# Designing a minibinder against ribosomal protein bS6

The binder covers a face of β-sheet and its neighboring loops and helix on small ribosomal subunit protein bS6 from Gammaproteobacteria. This surface mixes exposed hydrophobic side chains with charged ones, and the 91-residue minibinder meets it mainly through helices 3 and 4. All structures and outcomes here are computed, and none is confirmed by experiment.

Target sequence: MRHYEIVFLVHPDQSEQVSGMIERYTASIEAGEGKVHRMEDWGRRQLAYPINKIHKAHYILMNVECSQDVLDELNSTFRYNDAVLRSLVVRRDEAITAESPIMKIENADKADKEARERRNAAKAKADEAKAADDAAKAAAKAAEAPAEDVVEAAKSEGEE

Starting binder: GLSREEFRRRFEAAAREVEREEGVRLSDEEKERIYRLARLFGVDPFRTSDAEIQILFLEHQPEVEAELAGLEGFDMYEAAGYLIKIVEHMR

Predicted starting complex, target first:
Amino acid sequence: MRHYEIVFLVHPDQSEQVSGMIERYTASIEAGEGKVHRMEDWGRRQLAYPINKIHKAHYILMNVECSQDVLDELNSTFRYNDAVLRSLVVRRDEAITAESPIMKIENADKADKEARERRNAAKAKADEAKAADDAAKAAAKAAEAPAEDVVEAAKSEGEE
Amino acid sequence: GLSREEFRRRFEAAAREVEREEGVRLSDEEKERIYRLARLFGVDPFRTSDAEIQILFLEHQPEVEAELAGLEGFDMYEAAGYLIKIVEHMR
């Protein structure tokens, strides 16, 4: 058993299959009595250099502990799976479990987006509540209208 | 950031340390090609993560392969692995 760090790039049109791919690779590693110490899904990212005219890829980072036989099987899978654009495997001296700097940035950006969405939702809810209150006040004001105005309005509307 | 001269000095010292730790001998040419790749990609030992080094190699695979051309038994996998270890020792 040795430690490996794997980065692989998935065709952006196949992003929906990534979770299933990770599940199968994890199962293969665990069936060989290995372990996945870190898995990070970086999502679709712009490529710095196009690969076969593709400008984005779905990036996955995995730190695994596995036998050479399991690693060879994974490399074969990467080589022959058309959804995998690129893969690179590097041997490491130890298990890596800490969140990567790239993932820290992605998580910070996600948190900022979610904070904005919560503020926008809270504003929308507040605006809706104000609109409902304004409508209630208008209805109460309309209910206080003089009766003679109602008689004249009804007569006029009836002829159309 | 390190000056070009200081970067080279740290790189050479780190490469020697990696050779001792791994029990291997990298040829002068192998070390020079790894050094050139580190310079080409603007690797900063204090900012560039191990995963970012892998991404740089993956995204620039044609340039990496061209730089490593003609080295027997020394491919992109080996070069990335050694560069990661060297950068760790440069910190």

Each step makes one substitution in the working design, the best binder so far, and is judged against it.

## 1. I to E at position 84

Binder I84, in helix 4, rests against target V90. Predicted affinity is greatly diminished by glutamate, so isoleucine stays. The variant has no reliably placed complex; a charge is probably a poor partner for the nonpolar valine.

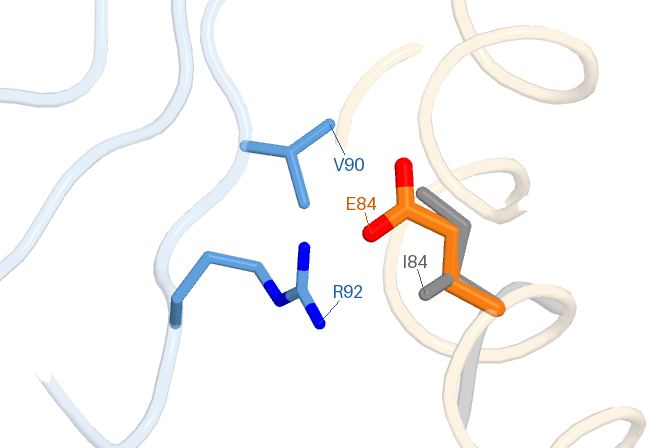
I to E at position 84, overlaid on the earlier pose, with the old side chain gray, the new one orange, and target V90 and R92 blue. Each close-up shows one of several predicted models, with close polar atoms joined by dashes; a bond that most other predictions lack is treated as absent in the text.

## 2. A to Q at position 51

Binder A51, in helix 3, touches target W42. Taken on its own, glutamine is predicted to favor binding, and it enters the working design.

Q51 keeps the W42 contact, reaches target I102, and hydrogen-bonds to S100 and the I102 backbone. Elsewhere, the backbones of binder L58 and E59 gain hydrogen bonds to target R86, while binder S49 and E52 lose contacts. The longer side chain likely helps by reaching polar partners that alanine cannot.

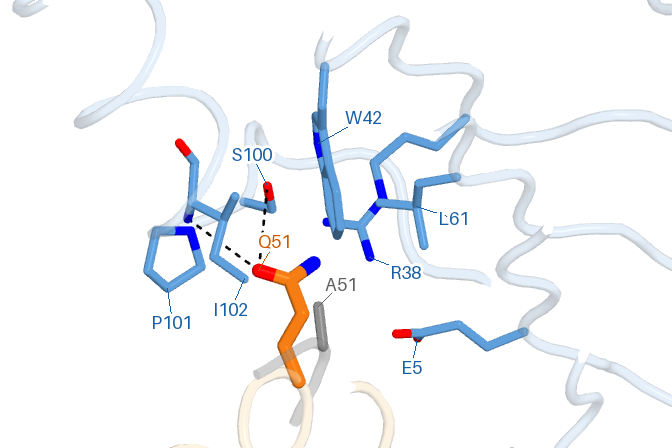
A to Q at position 51, with target W42, S100 and I102.

## 3. Q to E at position 54

Binder Q54, in helix 3, hydrogen-bonds to the backbones of target E5 and L88 and lies against V7, L88 and V90. The computed effect of glutamate is strongly favorable for binding, and it is carried forward.

E54 touches target E5, V7 and L88. Binder Q51 trades its bond to the target I102 backbone for one to E5, and binder A80 meets target L88. These adjustments may contribute, but the contacts do not readily explain the gain, since E54 sits near the like charge of E5.

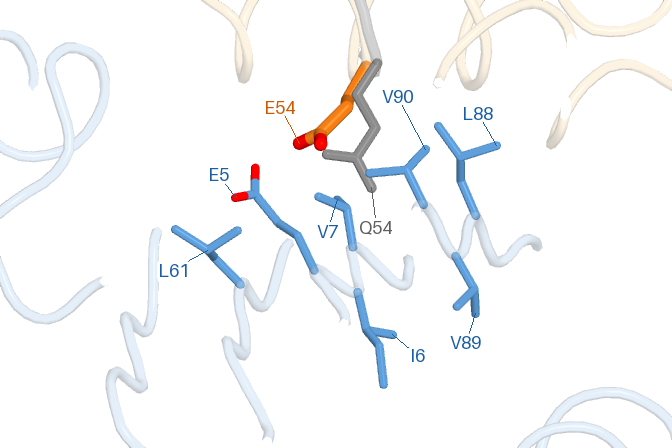
Q to E at position 54, with target E5, V7, L88 and V90.

## 4. Q to E at position 51

Binder Q51 now hydrogen-bonds to target E5 and touches W42, L61 and S100. Predicted binding goes down sharply with glutamate, so Q51 remains. The binder adopts a different pose, with E51 against target R86. Replacing a hydrogen-bond donor with a negative charge plausibly turns attraction to E5 into repulsion.

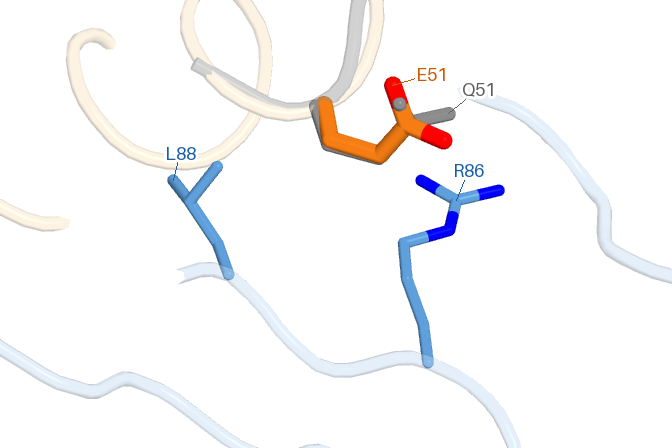
Q to E at position 51, with the earlier binder overlaid on the new pose beside target R86 and L88.

## 5. Q to Y at position 51

The same binder glutamine, partner of target E5, becomes tyrosine. With this substitution applied, binding is expected to be much reduced, and Q51 is kept.

Y51 hydrogen-bonds to target R38 and touches E5, L61, S100, P101 and I102. However, the bond to E5 disappears, as do those from the binder L58 and E59 backbones to target R86. The bulky ring may disturb how helix 3 sits.

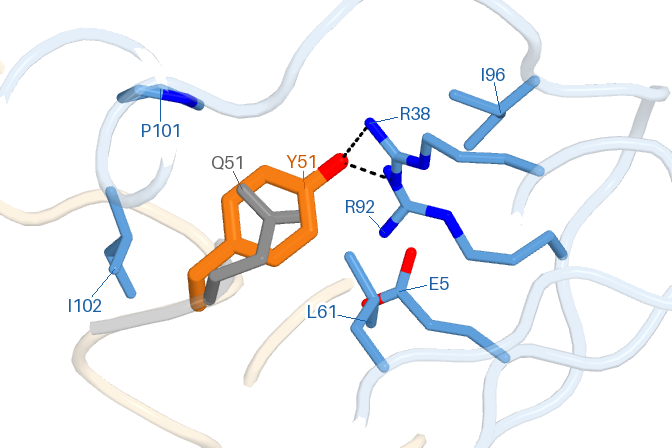
Q to Y at position 51, with target E5, R38, L61 and I102.

## 6. E to H at position 54

Binder E54 lies against target E5, V7 and L88. Modelled affinity is greatly diminished by histidine, so E54 stays.

H54 hydrogen-bonds to target E5 and the L88 backbone and adds contacts with I6 and V90. Meanwhile, binder Q51 loses its bond to E5, and binder Y77 and A80 lose touch with L88. Histidine seems to gain contacts at its neighbors' expense.

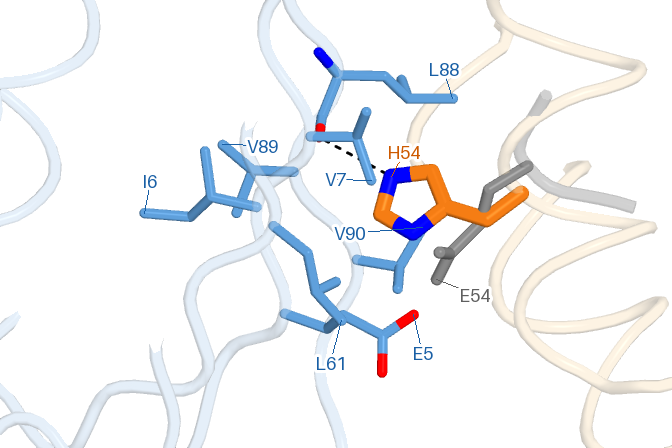
E to H at position 54, with target E5, I6, V7, L88 and V90.

## 7. E to R at position 52

Binder E52, in helix 3, contacts target I102. By itself, arginine appears binding-neutral in the prediction and is not adopted. R52 only grazes I102, and tolerance of a charge reversal suggests a peripheral position.

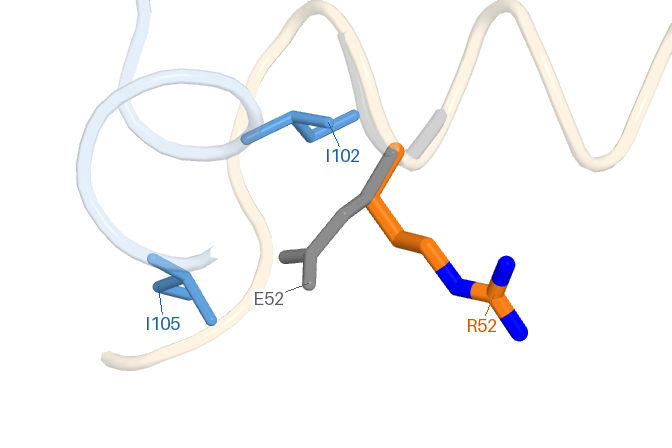
E to R at position 52, with target I102 and I105.

## 8. L to W at position 58

Binder L58, in helix 3, nestles among target V7, L9, R86, S87 and L88, and its backbone hydrogen-bonds to R86. The computed effect of tryptophan is strongly unfavorable for binding, so leucine stays. No dependable pose emerges; the double ring is probably too large for this site.

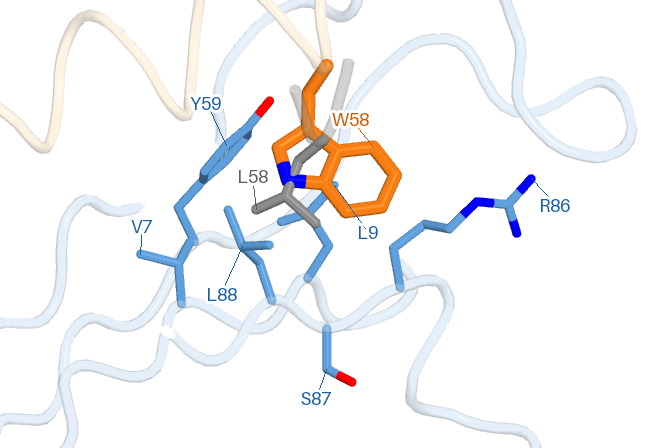
L to W at position 58, with target V7, L9, R86 and L88.

## 9. G to Q at position 81

Binder G81, in helix 4, makes only glancing contact with target V90. Predicted binding stays about level with glutamine, and glycine is kept. Q81 lies against V90 and hydrogen-bonds to the target R91 backbone, contacts that bring no evident benefit.

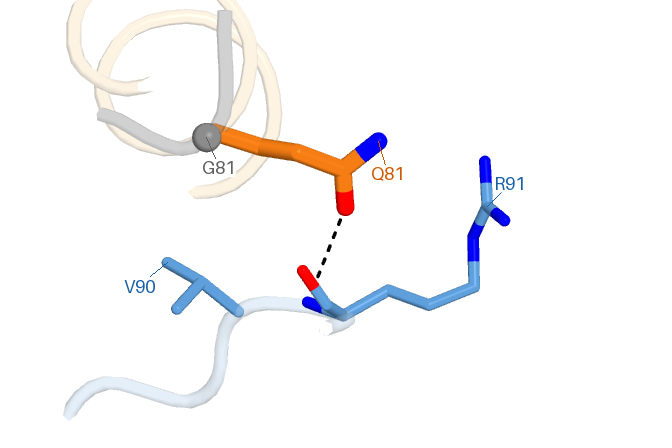
G to Q at position 81, with target V90 and R91.

## 10. L to F at position 58

Binder L58, seated among target V7, L9 and L88, becomes phenylalanine. With this change, binding is expected to be greatly reduced, and L58 remains. The complex cannot be modelled with confidence. Both aromatic replacements fare badly, suggesting that leucine's size and branched shape matter beyond its hydrophobicity.

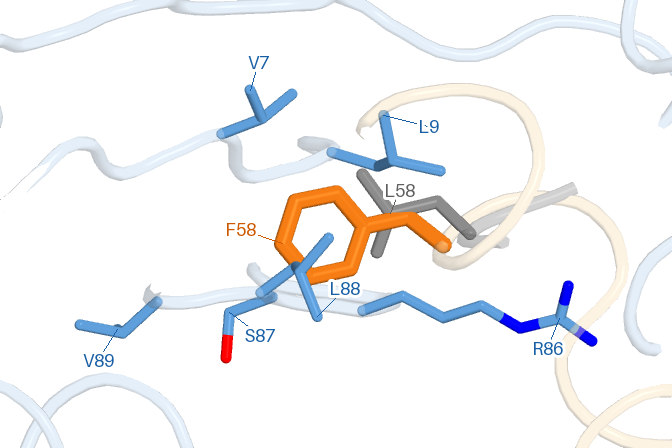
L to F at position 58, overlaid on the earlier pose, with target V7, L9 and L88.

## 11. I to W at position 55

Binder I55, in helix 3, touches target W42, Y59 and I102. Predicted affinity is severely diminished by tryptophan, so isoleucine stays. W55 retains Y59 and I102, reaches target R45 and hydrogen-bonds to Y59, but leaves W42. A compact side chain against W42 may be worth more than these additions.

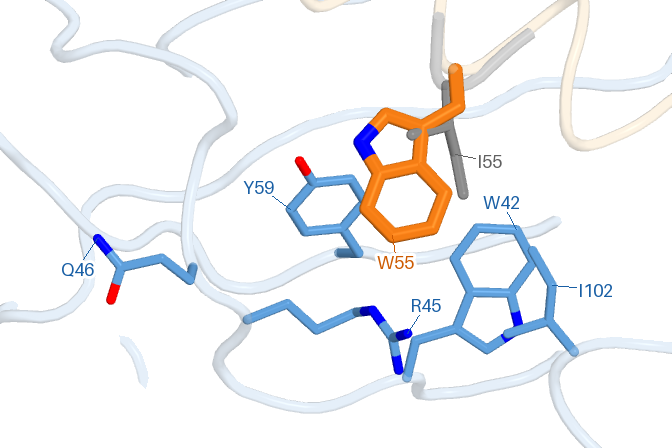
I to W at position 55, with target W42, R45, Y59 and I102.

## 12. E to M at position 59

Binder E59, in helix 3, touches target A48 and Y59, hydrogen-bonding to Y59 and, through its own backbone, to target R86. Taken alone, methionine is predicted to disfavor binding strongly and is discarded. Its pose is uncertain, but losing the carboxylate that accepts the tyrosine's hydrogen bond is a plausible cause.

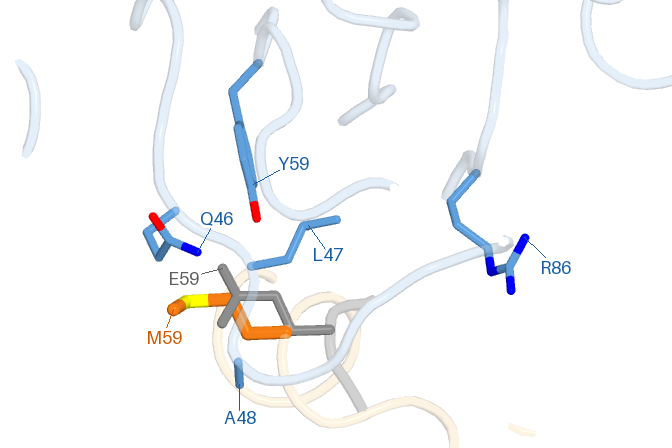
E to M at position 59, with target A48, Y59 and R86.

## 13. E to F at position 59

Binder E59, beside target A48 and Y59, now becomes phenylalanine. The modelled effect is strongly unfavorable for binding, and E59 stays. Again no trustworthy pose results. Neither nonpolar replacement serves, which points to a need for polar pairing here.

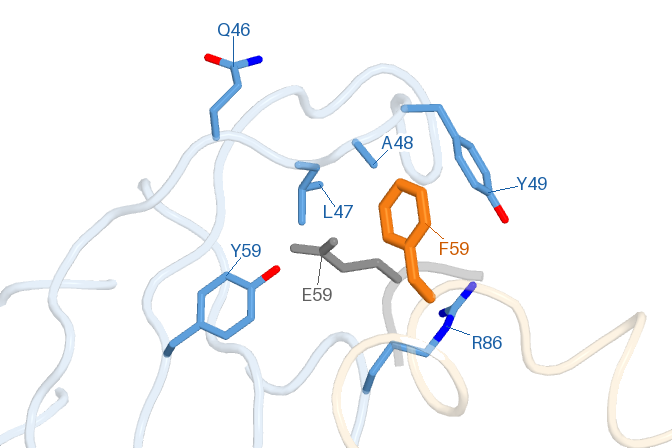
E to F at position 59, with target A48, Y49, Y59 and R86.

## 14. G to V at position 81

Binder G81 just brushes target V90. With valine, predicted binding stays roughly where it is, so glycine remains. V81 contacts target V90 and R91, and binder E54 also reaches V90. As with glutamine, filling this space seems to add little.

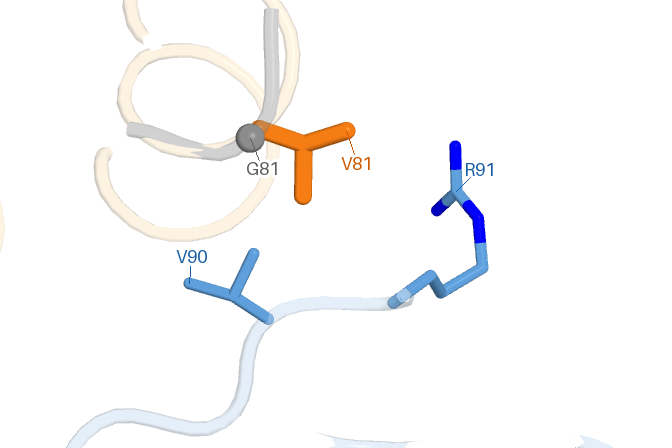
G to V at position 81, with target V90 and R91.

## 15. Y to N at position 77

Binder Y77, in helix 4, leans on target L88 and hydrogen-bonds to the S87 backbone. With asparagine in place, binding is expected to be enhanced, and N77 joins the working design. It touches target V89 and hydrogen-bonds to that residue's backbone. A short amide may match the strand's exposed backbone better than a long phenol does.

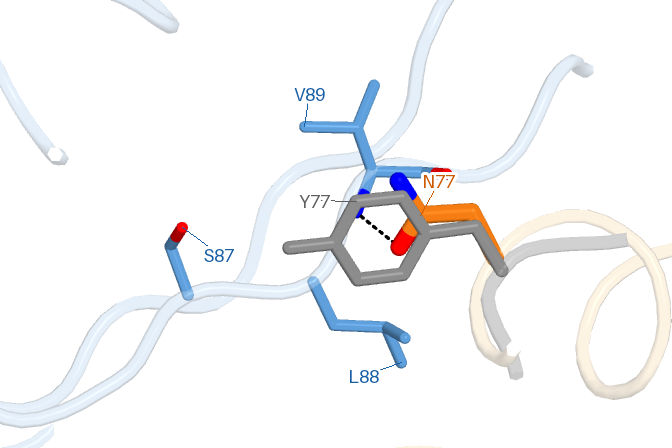
Y to N at position 77, with target S87, L88 and V89.

## 16. I to L at position 84

Binder I84 sits against target V90. Computed affinity is approximately retained with leucine, and I84 is kept. L84 only skims target V90 and R92, and binder E88 loses its salt bridge to R92. Set beside glutamate, this suggests that nonpolar character matters more here than exact shape.

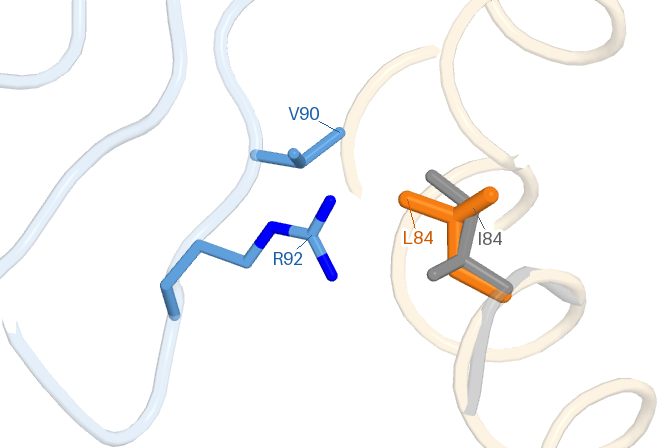
I to L at position 84, with target V90 and R92.

## What this target wants from a binder

The best design carries A to Q at position 51, Q to E at position 54 and Y to N at position 77. It has a confidently modelled interface and is predicted to bind far better than the starting binder.

Final binder: GLSREEFRRRFEAAAREVEREEGVRLSDEEKERIYRLARLFGVDPFRTSDQEIEILFLEHQPEVEAELAGLEGFDMNEAAGYLIKIVEHMR

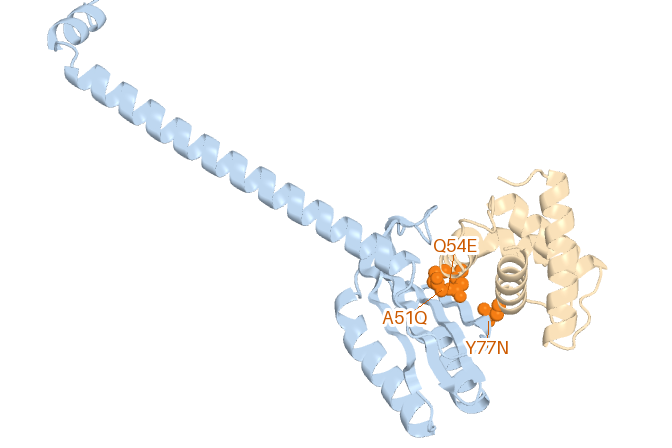
The final complex, with the target pale blue, the binder pale orange, and the substituted side chains Q51, E54 and N77 as orange spheres.

The predictions favor an interface carried by binder helix 3. Its aliphatic residues are I55, against target W42 and Y59, and L58, against target V7, L9 and L88. Around them, the preferred polar residues are a neutral amide at 51 for target E5, glutamate at 59 for target Y59, and glutamate at 54, whose advantage remains unexplained.

On helix 4, the predictions favor a short amide at 77 for the target V89 backbone and an aliphatic residue at 84 beside target V90. Binder positions 52 and 81 tolerate the substitutions tried. The changes to avoid, by these predictions, are rings at 51, 54, 55 and 58, nonpolar replacements at 59, and negative charge at 51 or 84.